# Nanobody design against carbon monoxide dehydrogenase subunit G

The target was carbon monoxide dehydrogenase subunit G from Sulfolobus acidocaldarius.

Target sequence: MSLNRICGRFSVLDLVKTLQFIGDQNNFVGCIPNIVSANENTFKAKVKALGLPLTVKGELYKYEISPETLILTVGLRVKTTGAVIDIITRSKVKEDGSQVIWDTQYNIAGPLKILLKPLLESVTEQTVVDTIECIKLRTTS

Starting nanobody, numbered sequentially: EVQLVESGGGLVQAGGSLRLSCVASGITLKNRLLAWYRQPPGNERDWVATILREVTFYADSVKGRFTVSRDNAKNTLYLQMNSLEPEDTATYYCWDRALDIWGQGTLVTVSS

Predicted complex (target, then binder):
Amino acid sequence: MSLNRICGRFSVLDLVKTLQFIGDQNNFVGCIPNIVSANENTFKAKVKALGLPLTVKGELYKYEISPETLILTVGLRVKTTGAVIDIITRSKVKEDGSQVIWDTQYNIAGPLKILLKPLLESVTEQTVVDTIECIKLRTTS
Amino acid sequence: EVQLVESGGGLVQAGGSLRLSCVASGITLKNRLLAWYRQPPGNERDWVATILREVTFYADSVKGRFTVSRDNAKNTLYLQMNSLEPEDTATYYCWDRALDIWGQGTLVTVSS
């Protein structure tokens, strides 16, 4: 049972353009909202959750697209004071090529986990949705 | 019952060509992600090629020599293999991603 999971889908208007876009991890990083600075696989971001400003440091530790299956796996580790969030998204092109189906699971750990959990769940899920929406917009225009 | 059945394997000299077929029953191959894999004797199963709609991908070892295609009217997946090398010797399998099913395989032997 996964309590920390969200999923969705978006339409593919141009299969080649979509595959080319997601094949470059820099395009993914460019879609992460509220980045203050970024270096290769790491970044800092300032986010607001429930009125609280948070500074987070992120690391993209996995970005693998399988040409065999057309499944993209993204692993992102985000650190803030007292907590670490591990986020894994698996995306695949639907069998007929008409949609990307994505599934994100995340885990929150650290000494302040219980105190911060509702805040971090909200920020994590909103950030995932916003990143996916950016990808959708970039591949449909 | 869904089945994939490969055929067209055999013995061929280096530099030669073969066309493999994978006939499906119980499902329609149109608009499905399909792939060819091969298992060299005594080795692991290796990916060869993938097709989804008109988009194709190939392992580096076969690019330019192998072509994957699909005939929807015959419900058949093909692998055209040209410029065959002894290293291409393997049992070739077709695979459907959605159902995670495999054919029984067809043996290709390339002699030098």

All structures and binding outcomes below were predicted by computation, and none was measured.

## 1. R53→Q/F57→L

In the binder's CDR2, R53 hydrogen-bonded to the backbone of target D96 and G97, while F57 lay against target L19, P67 and L70. Next to the starting design, this mutant was predicted to bind worse. Its placement was uncertain, and neither replacement could be singled out.

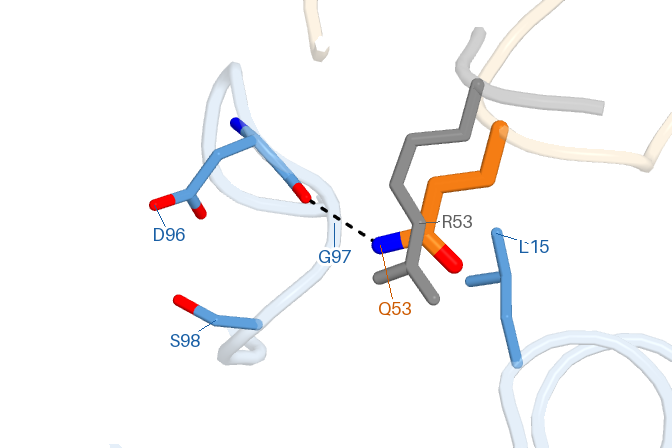
R53→Q near target L15, D96 and G97, with the old side chain gray, the new one orange and target residues blue. Throughout, dashed lines are the polar contacts of just the one model drawn; the text follows the consensus of the predictions, so the two can differ.

## 2. N31→K/R97→D

N31 in CDR1 touched target D96 and shared a backbone hydrogen bond with it. R97 in CDR3 bonded to the backbone of target T69 and V93 and paired with E95, but sat near the target's positive K92. The replacements probably raised affinity, according to the model, and both were carried forward.

K31 still touched target D96, and D97 formed a salt bridge with target K92. Turning repulsion into attraction may have outweighed the lost hydrogen bonds, including those from binder Y37 and R53, though neither replacement was tested alone.

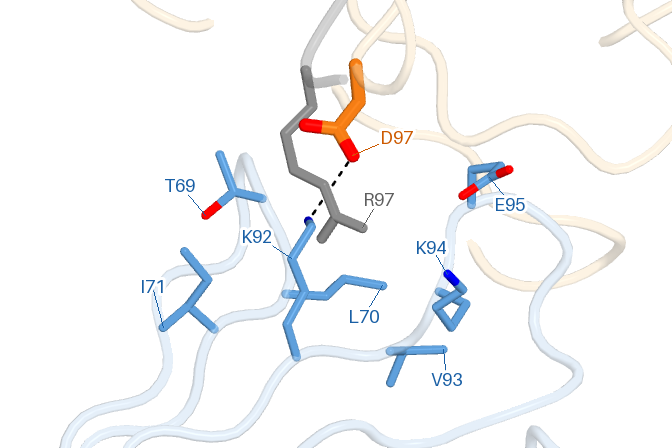
R97→D beside target T69, K92, V93 and E95.

## 3. T50→K/V55→P

In CDR2, T50 hydrogen-bonded to the backbone of target E68, and V55 rested on target L15 and L19. With both replacements in place, expected affinity was far below that of the best design so far. No reliable pose emerged. Lysine may have been too long, or proline may have distorted the loop.

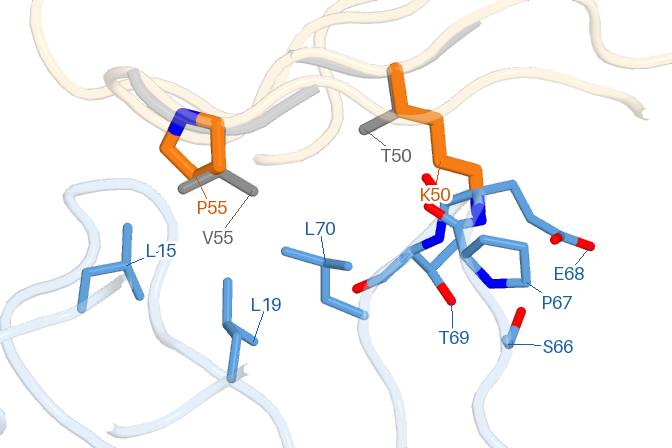
T50→K/V55→P overlaid on the earlier design's pose, near target L15, L19 and E68.

## 4. R32→E

R32 in CDR1 had no consistent contact with the target. Predicted binding deteriorated sharply on reversing its charge. The mutant could not be placed reliably, and the contacts did not explain the loss.

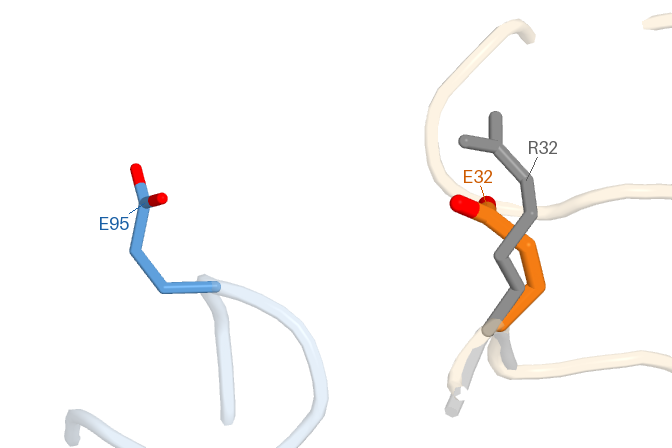
R32→E with target E95.

## 5. R53→Q/D97→R

Binder R53 now leaned on target L15, and D97 paired with target K92. This mutant was likely a much poorer binder than the best design so far, by the model's estimate. Q53 kept target L15 and bonded to the D96 backbone. R97 recovered its original contacts but again sat near target K92, suggesting that charge repulsion contributed.

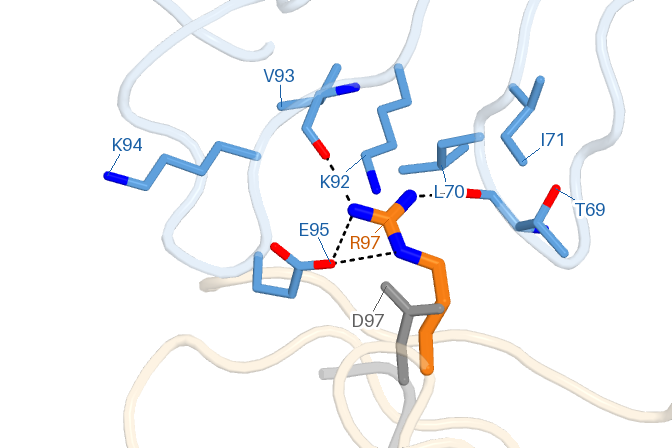
D97→R beside target T69, K92, V93 and E95.

## 6. L52→I

L52 in CDR2 touched target L15, L70, V93, D96 and G97. The modelled interaction benefited from isoleucine, which was kept. I52 retained target L15, L70 and D96, binder R53 regained its bond to the D96 backbone, and binder V55 left L15. Branching nearer the backbone may have seated the loop better while preserving its hydrophobic character.

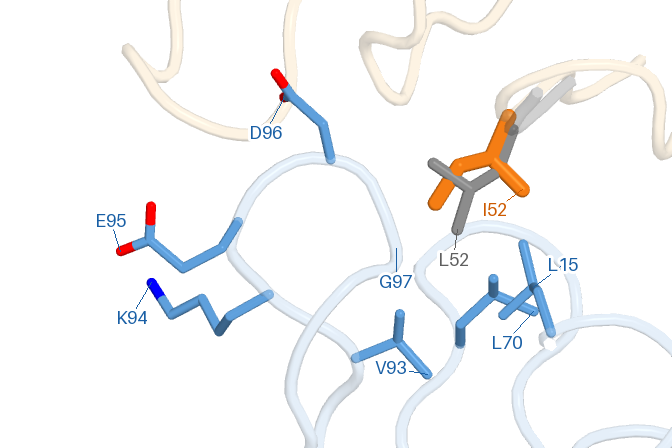
L52→I among target L15, L70, V93 and D96.

## 7. L33→Y

L33 in CDR1 sat against target T69 and L70. Compared with the best design so far, the tyrosine mutant was predicted to bind far worse. It had no dependable pose, perhaps because the ring was too bulky for that space.

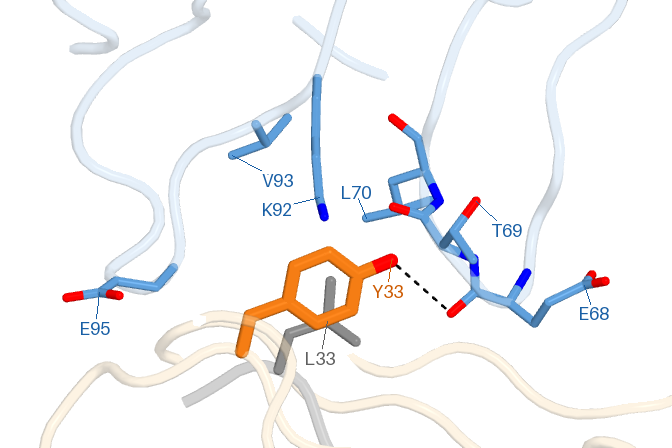
L33→Y near target T69 and L70.

## 8. K31→R/R53→Y

Binder K31 touched target D96, while R53 touched target L15 and bonded to the D96 backbone. Per the model, the pair probably lowered affinity greatly. R31 kept its contact and Y53 lay against target L15 and G97, but the hydrogen bond disappeared, as did binder I52's contact with D96. A looser hold on that target loop was a possible cause.

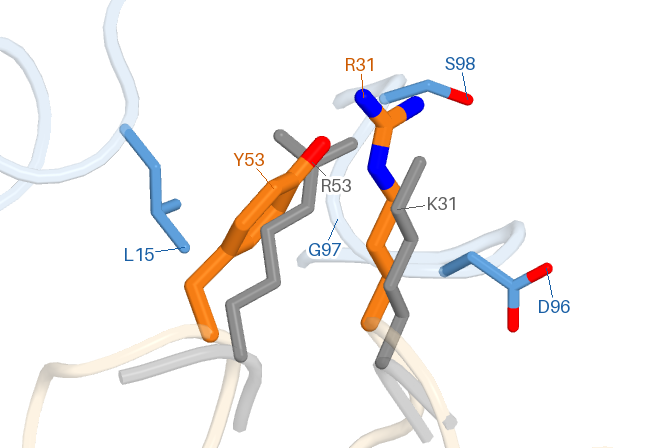
K31→R/R53→Y near target L15, D96 and G97.

## 9. F57→S

F57 in CDR2 covered target P67 and L70. Once serine was in the sequence, computed affinity was much lower. S57 hydrogen-bonded to the target P67 backbone, and binder E54 and V55 reached target V16 and L15, respectively, but I52 lost target L70 and D96. The new contacts apparently could not make up for the hydrophobic packing.

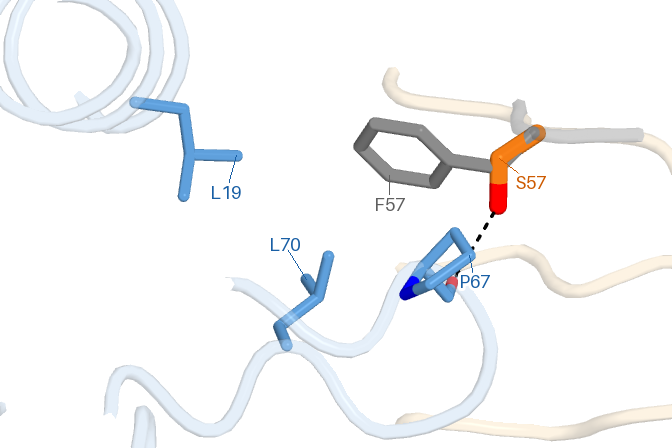
F57→S near target L19, P67 and L70.

## 10. F57→L

The same binder ring over target P67 and L70 was replaced with leucine. Predicted binding declined against the best design so far, though less than with serine. L57 kept target P67 but missed L70, and binder I52 lost target D96. A smaller hydrophobic side chain seemed to do only part of the ring's job.

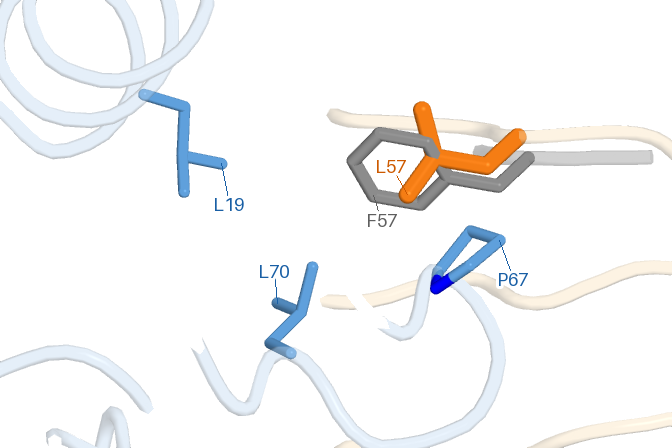
F57→L near target L19, P67 and L70.

## 11. L33→W/W95→D

Binder L33 touched target T69 and L70, and W95 in CDR3 also rested on T69. The model rated this mutant a far poorer binder and found no convincing pose. Crowding at binder position 33, loss of aromatic surface at 95, or both could have been responsible.

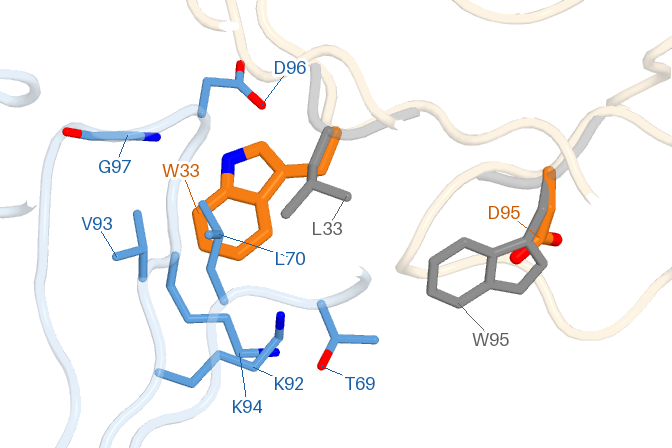
L33→W/W95→D overlaid on the earlier design's pose, near target T69, L70 and K92.

## 12. L33→I/D97→F

Binder L33 lay on target T69 and L70, and D97 formed the salt bridge to target K92. The predicted interaction suffered badly, and the mutant's placement was unresolved. Phenylalanine could not supply the salt bridge, although isoleucine's different shape may also have mattered.

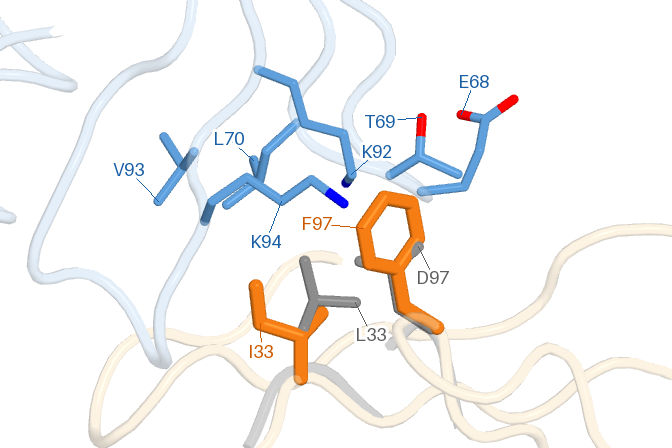
L33→I/D97→F overlaid on the earlier design's pose, near target T69, L70 and K92.

## 13. R53→Y

Binder R53, which touched target L15 and bonded to the D96 backbone, was this time replaced alone. Next to the best design so far, the mutant was expected to bind far worse. No trustworthy pose was found. Tyrosine was thus unfavorable even without K31→R, possibly because its rigid ring could not position a donor for that hydrogen bond.

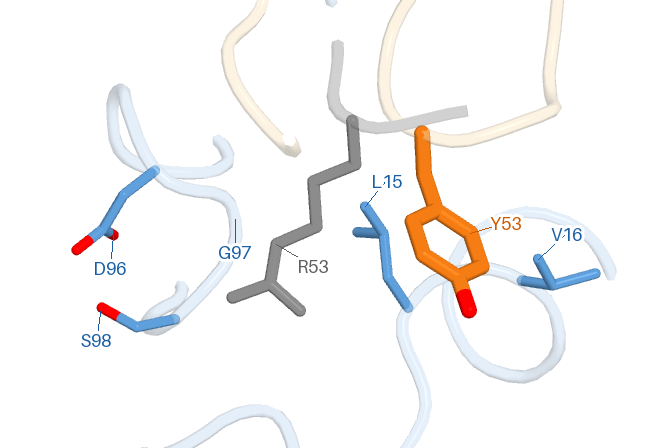
R53→Y near target L15, V16, D96 and G97.

## 14. I52→Y

Binder I52 sat among target L15, L70 and D96. According to the model, tyrosine probably cut affinity severely. The bound arrangement was uncertain, but a large ring with a polar tip may not have fitted beside the two target leucines.

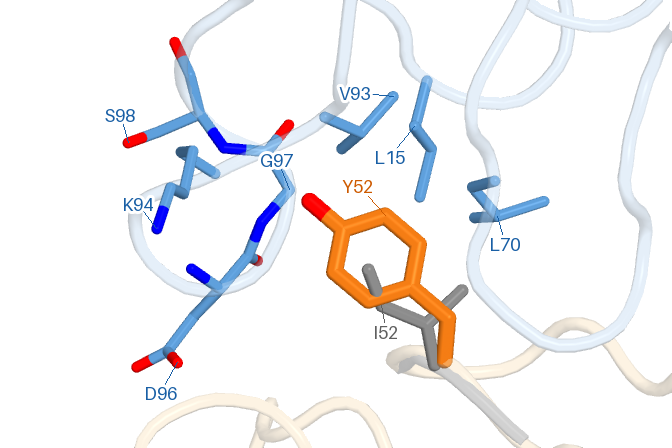
I52→Y overlaid on the earlier design's pose, near target L15, L70 and D96.

## 15. R53→Q

Binder R53 spanned target L15 and the D96 backbone. With glutamine there, predicted affinity was higher, and the replacement was carried forward. Q53 made the same contacts, so these did not explain the gain, though a shorter, neutral donor may have been easier to hold in place. The losses in mutants 1 and 5 therefore plausibly came from the accompanying replacements or the different backgrounds.

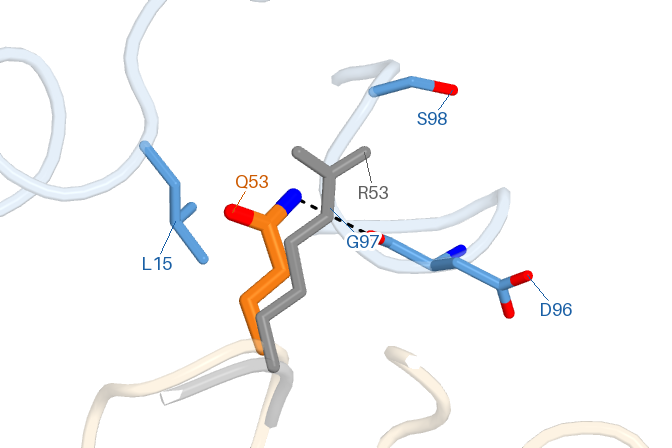
R53→Q near target L15, D96 and G97.

## 16. K31→R/I52→N

Binder K31 touched target D96, and I52 now contacted target L15, L70, D96 and G97. Computed binding fell steeply against the best design so far, with no settled pose. A polar amide probably suited the target leucines poorly, but K31→R was never tested alone and may have contributed.

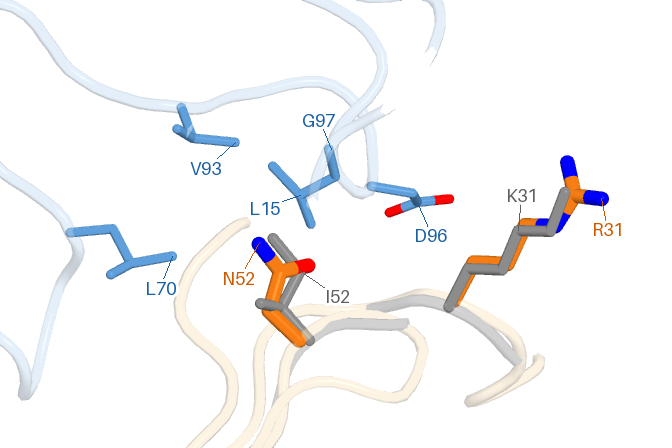
K31→R/I52→N overlaid on the earlier design's pose, near target L15, L70 and D96.

## 17. D97→G

D97 in CDR3 paired with target K92. Glycine was predicted to make a much poorer binder. G97 only grazed target E95, which binder L33 and I52 now also contacted. Binder K31 and I52 lost target D96, and T50 lost its bond to target E68. The salt bridge may have held the wider interface in position, and glycine may also have loosened the loop.

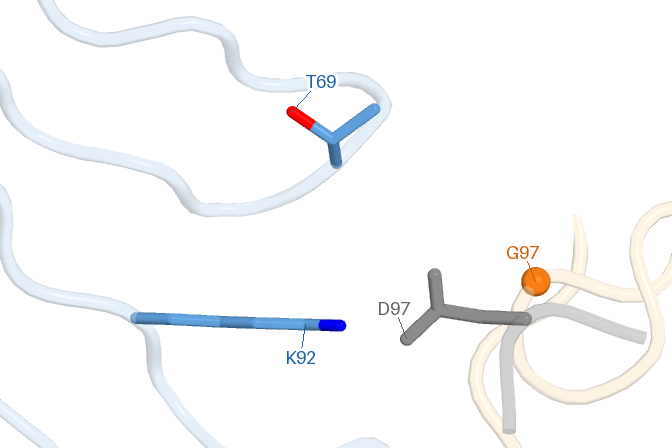
D97→G near target T69 and K92.

## The final design

The best design overall was mutant 15, carrying N31→K/L52→I/R53→Q/R97→D. It was predicted to bind far better than the start, and its interface was modelled with confidence.

Final sequence: EVQLVESGGGLVQAGGSLRLSCVASGITLKKRLLAWYRQPPGNERDWVATIIQEVTFYADSVKGRFTVSRDNAKNTLYLQMNSLEPEDTATYYCWDDALDIWGQGTLVTVSS

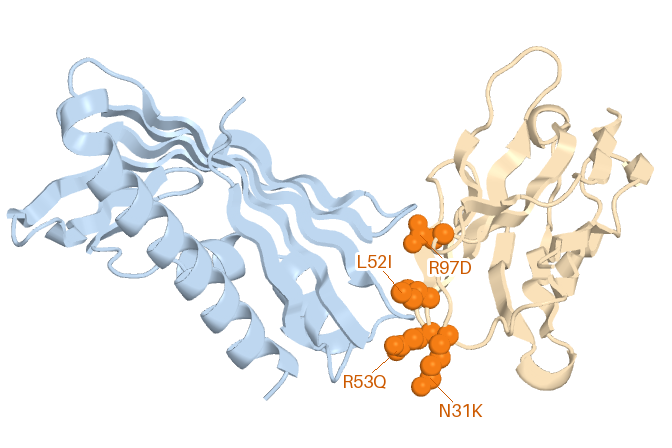
The final complex, with the target pale blue, the binder pale orange and side chains that differ from the start as orange spheres.

## What this target wants

The predictions favored aspartate at binder position 97, opposite target K92. In CDR2 they favored isoleucine at 52 against target L15 and L70, glutamine at 53 bonding to the target D96 backbone, and phenylalanine at 57 across target P67 and L70. Binder L33, W47, T50 and W95 lined the target stretch from P67 to L70, while K31 touched target D96 and V55 touched target L19. Of these supporting positions, only 33 was tested alone.

The model disfavored tyrosine at binder positions 33, 52 and 53, smaller side chains at 57, and loss of the acid at 97. It also disfavored glutamate at 32, even though the original arginine made no steady contact with the target.